Biochemist: The target is the putative zinc ribbon domain-containing protein from Weissella muntiaci.

Target sequence: MEKFCQSCAMPLNTKNLGSEQDGSASMMYCELCYQNGVFTNPEISFTEMLAVGKAGIDQSSSNFITKFMLKALYPASLKRTTRFKNAH

Starting minibinder: SEEEVEELIEYFEELFEEIEEDDDLFEEFAEAVEEFDEAKHGSEGELSEEELIYMIILARYLLKGDREAWLEAMREVLIKFLRRLAANQ

The two are predicted to dock like this:
């Protein structure tokens, strides 16, 4: 199991894994990005995913400093994912 | 655990290397720091003294405009913060 979703860079755990077409848990993607063997957001751009991820960090229960650190590092972490590492 | 924190520190160091090499990533990083600096006014009563000291250092390095020195200072601050979180576990 990957430590971070290879689509949106969120941390993965046994409760937030996506699903394959046969119903088994994804080893690479979270449930928000990947369901039934397909991406839920197949046409999303890097810039659009950045906005989505930053909004999710802002809505998390993390303290202000933690939200800052996560948002500061998120573009680089998203660029490293399998889905976006070849994007401009 | 200390091992999990060390793994996170290595991961963050790799992210800093990418930010240092990519102008678009650096711009995003600098924007996040600027947003934090602008927003800290409303959150000052919620920050520890140590966190406030780190944020002042961060703002001063951003103003210098030296990209490499800035990223090195940020690496030091983030690593220290992560180690403190591990100590509180």
């Amino acid at each position: 199991m990957e430590k971070f979703c290879q689509s949106c860079a969120m941390p993965l755990n046994t409760k937030n894994l996506g699903s394959e077409q046969d119903g088994s848990a994804s080893m690479m993607y979270c449930e928000l990005c990947y369901q039934n063997g397909v991406f839920t957001n197949p046409e999303i751009s890097f810039t659009e995913m950045l906005a989505v991820g930053k909004a999710g960090i802002d809505q998390s229960s993390s303290n202000f400093i933690t939200k800052f650190m996560l948002k500061a590092l998120y573009p680089a972490s998203l660029k490293r994912t399998t889905r976006f590492k070849n994007a401009h | 655990s200390e091992e999990e924190v060390e793994e996170l520190i290595e991961y963050f160091e790799e992210l800093f290397e990418e930010i240092e090499e990519d102008d678009d990533l650096f711009e995003e990083f600098a924007e996040a720091v600027e947003e934090f600096d602008e927003a800290k006014h409303g959150s000052e009563g919620e920050l520890s003294e140590e966190e406030l000291i780190y944020m002042i250092i961060l703002a001063r390095y951003l103003l210098k405009g030296d990209r490499e020195a800035w990223l090195e200072a940020m690496r030091e601050v983030l690593i220290k913060f992560l180690r403190r979180l591990a100590a509180n576990q």

Structural biologist: All structures and binding effects here are computed, not measured.

Biochemist: What does Tyr11→Phe do in the binder's first helix?

Structural biologist: The starting design has no reliable placement on the target, so Tyr11's contacts are unknown. The variant is predicted to bind more weakly. It cannot be placed either, leaving the cost of removing the hydroxyl unexplained.

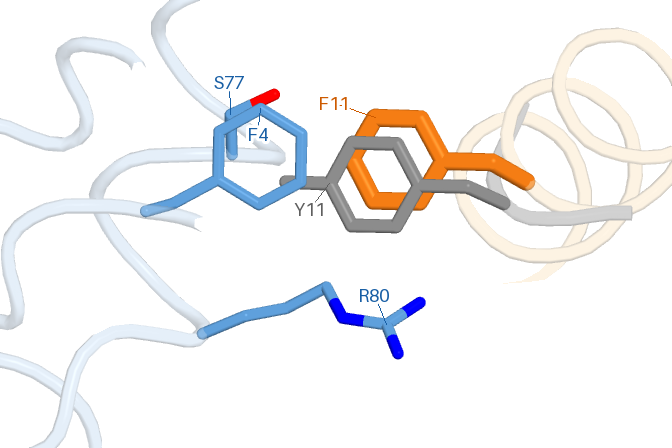
Tyr11→Phe, with the old side chain gray, the new one orange, and target residues Phe4, Ser77 and Arg80 blue. Dashes in these pictures mark polar contacts in a single prediction; some don't hold up in repeat predictions, and the text doesn't count them.

Biochemist: And Leu78→Met, in helix 4?

Structural biologist: Leu78 likewise has no assignable partners. This variant is predicted to bind far more tightly and becomes the running best. A defined complex appears, with Met78 against the target's Phe68, Met69 and Leu73. Methionine's longer, flexible chain probably fits this hydrophobic patch better than branched leucine.

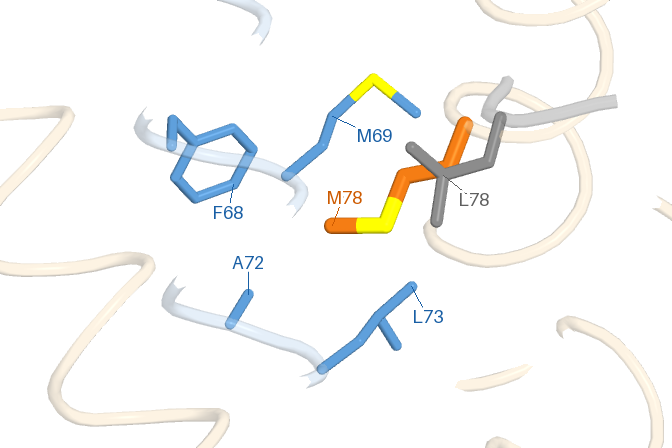
Leu78→Met with target Phe68, Met69, Ala72 and Leu73.

Biochemist: What about Glu14→Gln/Leu15→Lys, in helix 1?

Structural biologist: Glu14 forms a salt bridge with target Arg80, while Leu15 rests against the target's Leu73, Ala76, Ser77 and Arg80. Predicted binding is far weaker, and the pose becomes uncertain. Removing an acid and adding a positive charge near arginine could both hurt.

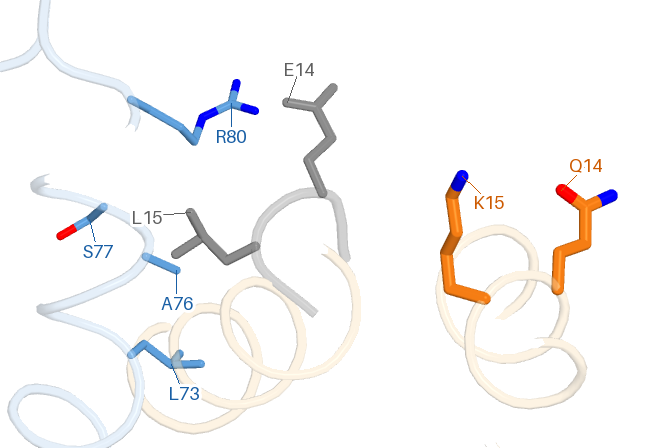
Glu14→Gln/Leu15→Lys overlaid on the earlier pose, with target Leu73, Ala76, Ser77 and Arg80.

Biochemist: How does Ala32→Tyr fare in helix 2?

Structural biologist: Ala32 sits against target Ala72. With tyrosine, the design is predicted to bind much more weakly and has no dependable pose. There is probably no room for a ring where the helices meet.

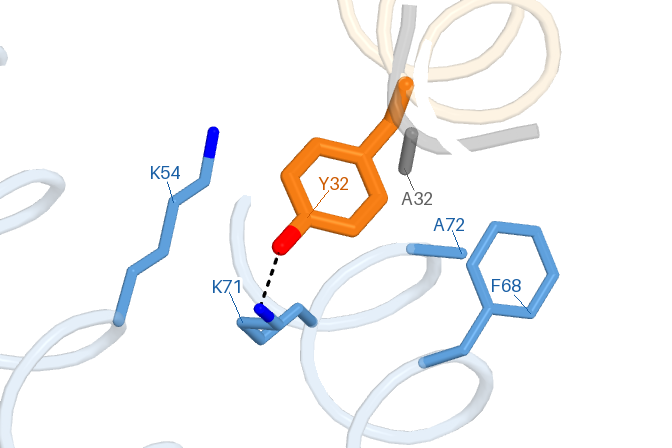
Ala32→Tyr with target Lys54, Phe68, Lys71 and Ala72.

Biochemist: And Ser43→Tyr, in a binder loop?

Structural biologist: Ser43 has no consistent contact with the target. The variant is predicted to bind more tightly, and the change is kept. Tyr43 reaches the target's Phe64 and Ile65, apparently covering hydrophobic surface beyond serine's reach.

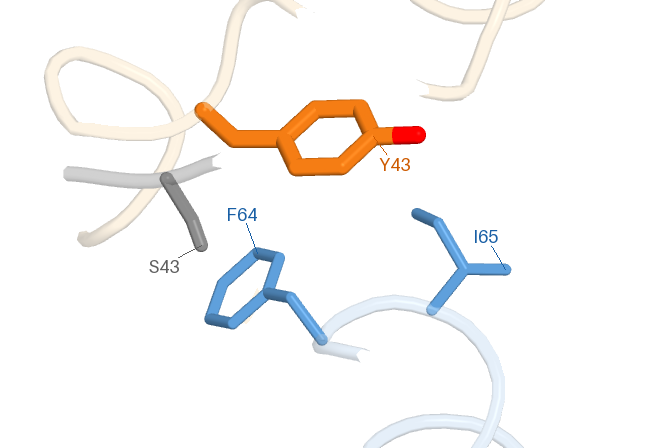
Ser43→Tyr with target Phe64 and Ile65.

Biochemist: What happens with Phe12→Tyr/Leu52→Phe?

Structural biologist: Phe12, in helix 1, touches target Leu73; Leu52, in helix 3, has no regular target partner. The prediction is tighter binding, making this the running best. Tyr12 still meets Leu73, and Phe52 makes no lasting contact in this model. Elsewhere, binder Met78 regains contact with target Leu73, while binder Met55 loses target Phe68. Subtle repacking may be responsible, but neither change can be credited alone.

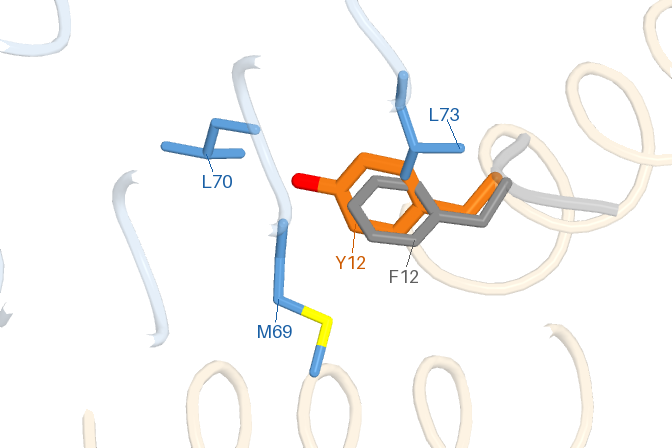
Phe12→Tyr with target Met69, Leu70 and Leu73.

Biochemist: What does Ala32→Ser do?

Structural biologist: Ala32 still faces target Ala72. Predicted binding is essentially unchanged, so alanine stays. Serine preserves that contact, and binder Leu25 picks up target Lys79. Serine seems small enough for the gap.

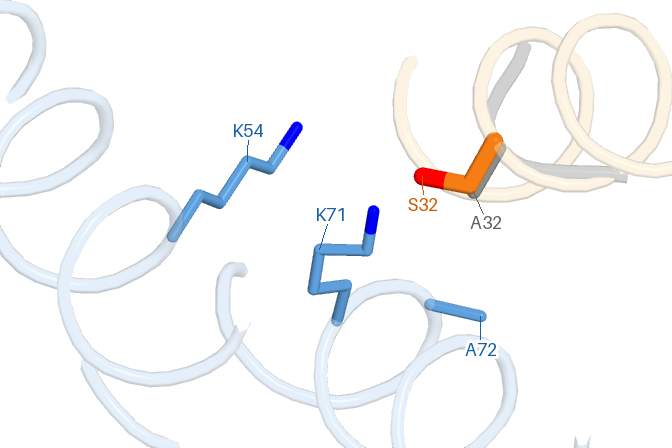
Ala32→Ser with target Lys54, Lys71 and Ala72.

Biochemist: And Glu28→Asp/Ala32→Gly, both in helix 2?

Structural biologist: Glu28 pairs with the charge of target Lys54 and lies against target Pro75; Ala32 meets target Ala72. This pair is predicted to bind far more weakly, with no clear placement. Aspartate may fall short of the lysine, and glycine may sacrifice packing and helix stability.

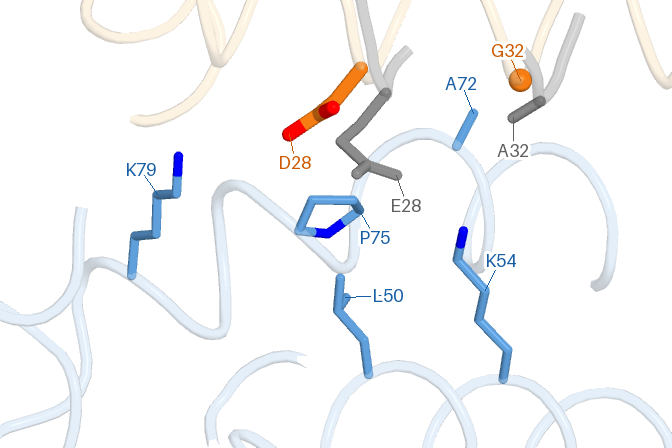
Glu28→Asp/Ala32→Gly with target Lys54, Ala72 and Pro75.

Biochemist: How about Leu25→Phe/Ala32→Met, in the same helix?

Structural biologist: Leu25 covers the target's Pro75 and Ala76, and Ala32 its Ala72. Much weaker binding is predicted, and the complex is no longer well defined. Crowding at position 32 would agree with the tyrosine result, though Phe25 may contribute.

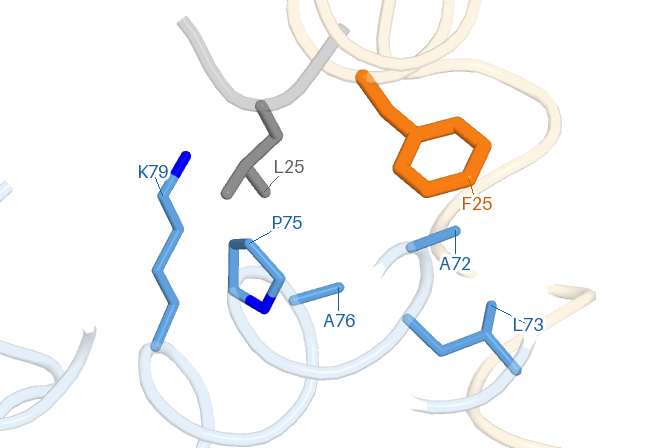
Leu25→Phe with target Ala72, Leu73, Pro75, Ala76 and Lys79.

Biochemist: What comes of Glu14→Trp?

Structural biologist: Glu14 holds its salt bridge to target Arg80. The variant is predicted to bind more weakly. Tryptophan lies against the arginine, but that packing apparently cannot replace the charge pair.

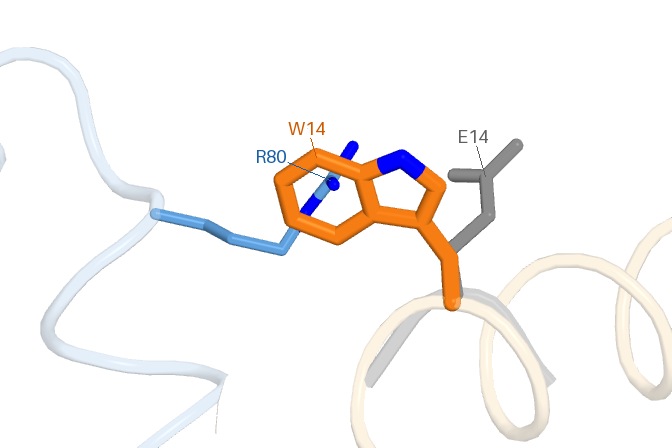
Glu14→Trp with target Arg80.

Biochemist: And Leu15→Ala/Phe16→Ala, in helix 1?

Structural biologist: Leu15 contacts the target's Ala76, Ser77 and Arg80, and Phe16 its Leu73. The design is predicted to bind far more weakly and loses its reliable pose. The small methyl groups probably leave a hollow in the interface.

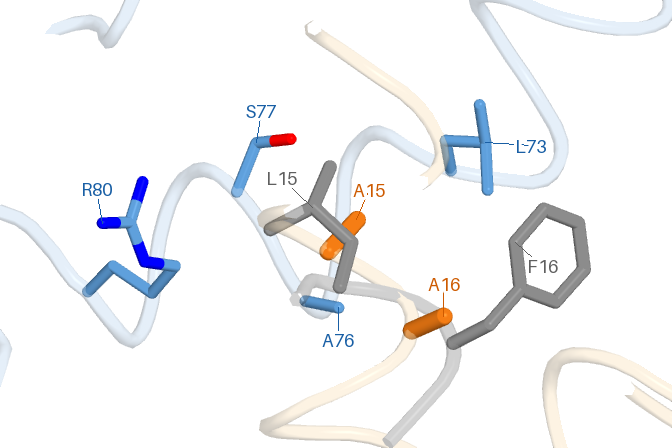
Leu15→Ala/Phe16→Ala with target Leu73, Ala76, Ser77 and Arg80.

Biochemist: What about Glu14→Thr/Leu15→Gln?

Structural biologist: Both original residues engage target Arg80, with Leu15 also on target Ala76 and Ser77. Predicted binding weakens sharply. Thr14 touches Arg80 without a charge to offer, and binder Glu18 also loses its salt bridge to it. Gln15 keeps Ala76 and Ser77, hydrogen-bonding to the serine, but leaves Arg80. The new bond seems poor compensation for the lost charge pairing and hydrophobic packing.

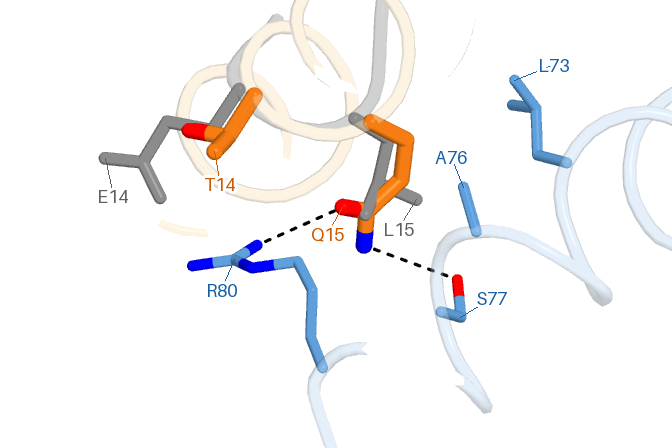
Glu14→Thr/Leu15→Gln with target Leu73, Ala76, Ser77 and Arg80.

Biochemist: How does Tyr43→Gly/Phe81→Trp turn out?

Structural biologist: Tyr43 leans on target Phe64, and Phe81, in helix 4, on target Ile65 and Met69. This variant is predicted to bind much more weakly. Gly43 loses the loop contact, while Trp81 keeps its predecessor's partners and hydrogen-bonds to target Thr66. Target Leu73 trades binder Met78 for Phe29, and binder Leu25 gains target Lys79. Losing the tyrosine is a plausible cause, given its earlier benefit, but tryptophan's bulk may also disturb packing.

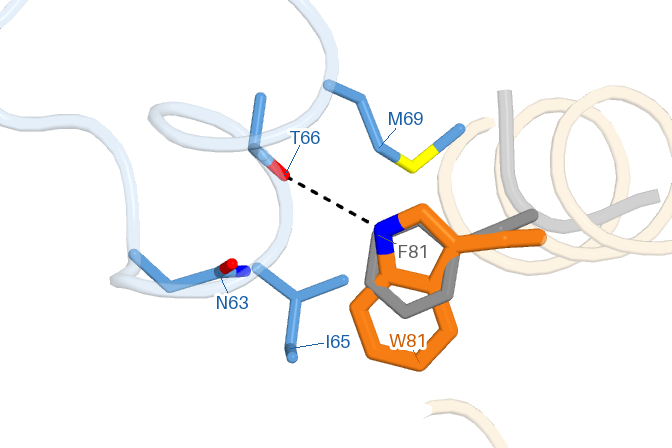
Phe81→Trp with target Asn63, Ile65, Thr66 and Met69.

Biochemist: And Phe81→Met/Leu85→Ile, in helix 4?

Structural biologist: Phe81 contacts the target's Ile65 and Met69, while Leu85 only grazes its Thr66. The pair is predicted to bind more tightly and joins the running best. Met81 rests on Met69, and Ile85 brushes Thr66 and Met69. A slimmer side chain at 81 may let the helix settle, but the contacts do not clearly explain the gain or separate the changes.

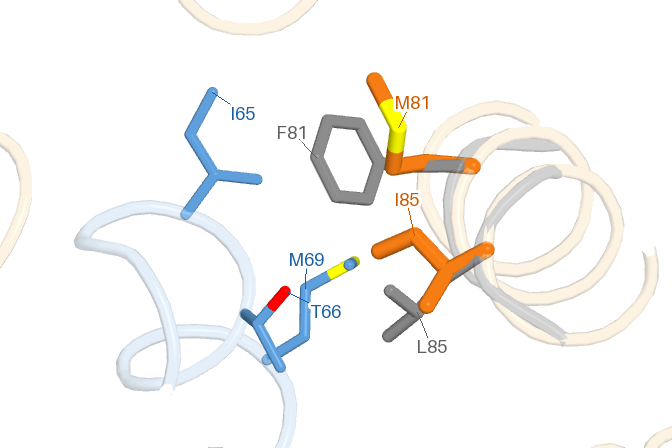
Phe81→Met/Leu85→Ile with target Ile65, Thr66 and Met69.

Biochemist: What happens with Glu14→Gly/Ala32→Ser?

Structural biologist: Glu14 pairs with target Arg80, and Ala32 adjoins target Ala72. Far weaker binding is predicted. Ser32 retains its contact, but Gly14 hardly reaches Arg80, which now makes a backbone hydrogen bond with binder Tyr11. Since Ala32→Ser alone was neutral earlier, glycine is the likelier cause, removing the salt bridge and perhaps loosening helix 1.

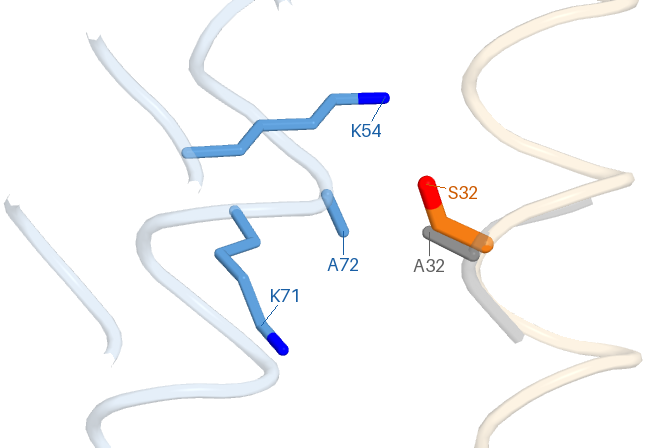
Ala32→Ser with target Lys54, Lys71 and Ala72.

Biochemist: What about Glu34→Leu/Glu49→Gln?

Structural biologist: Glu34, in helix 2, has no persistent target contact. Glu49, in helix 3, hydrogen-bonds to the target's Asn63 and touches its Ile65. The variant is predicted to bind far more weakly. Neither new residue holds on to the target, although binder Glu46 now meets Asn63. Losing Glu49's contacts may matter, and an indirect effect of Leu34 remains possible.

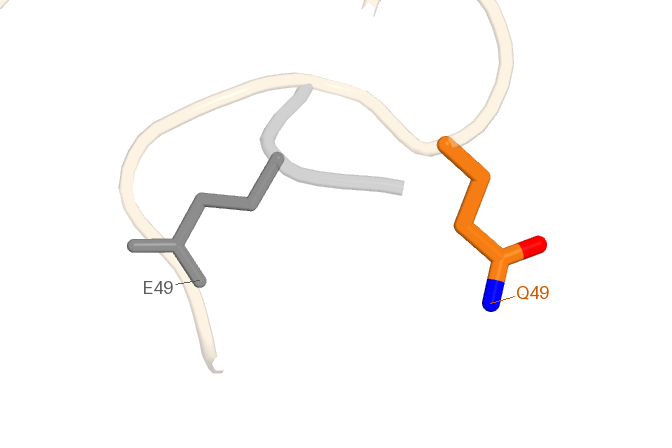
Glu49→Gln, with the old binder overlaid on the new pose and no target residue near enough to draw.

Biochemist: And Tyr11→Phe/Glu49→Gln?

Structural biologist: Tyr11 now lies against target Phe4, and Glu49 engages target Asn63 and Ile65. Together the changes give weaker predicted binding. Phe11 touches target Phe4 and Ser77, while Gln49 again disengages. That suggests glutamate suits position 49, though Tyr11→Phe was also unfavorable alone in the starting design.

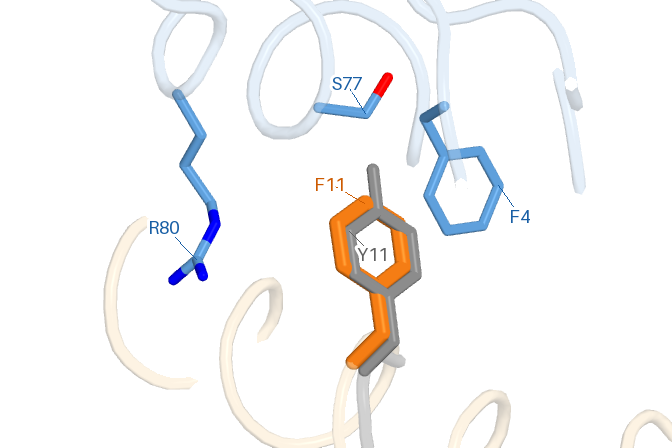
Tyr11→Phe with target Phe4, Ser77 and Arg80.

Biochemist: Which design is best overall?

Structural biologist: The one carrying Phe12→Tyr/Ser43→Tyr/Leu52→Phe/Leu78→Met/Phe81→Met/Leu85→Ile. It is predicted to bind far more tightly than the start, with a confidently modelled interface.

Its sequence: SEEEVEELIEYYEELFEEIEEDDDLFEEFAEAVEEFDEAKHGYEGELSEEEFIYMIILARYLLKGDREAWLEAMREVMIKMLRRIAANQ

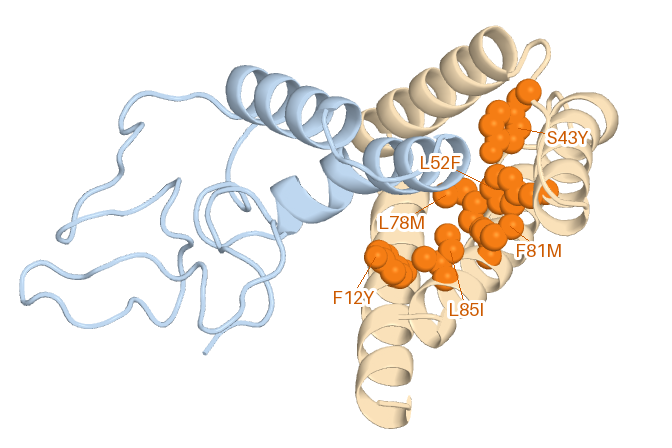
The final complex, with the target pale blue, the binder pale orange and side chains that differ from the start as orange spheres.

Biochemist: So what does this target want from a binder?

Structural biologist: The predictions favor hydrophobic cover along the target surface from Phe64 to Ala76. The clearest evidence is for flexible Met78 against the target's Phe68, Met69 and Leu73, and aromatic Tyr43 against its Phe64. Binder Tyr12, Leu15, Phe16, Leu25 and Met81 extend that cover, as does Phe52, which meets target Ile65, Phe68 and Met69 in the final model. Those positions were only changed in pairs, so their individual roles are less certain.

Around this patch, the predictions favor binder glutamates: Glu14 and Glu18 for target Arg80, Glu28 for target Lys54, and Glu49 for target Asn63. Binder position 32, facing target Ala72, suits alanine or serine. The models argue against bulk there, against shortening or neutralizing those acids, and against variants that put small or polar residues in place of Leu15. A new hydrogen bond does not guarantee tighter predicted binding when packing or a salt bridge is lost along with it.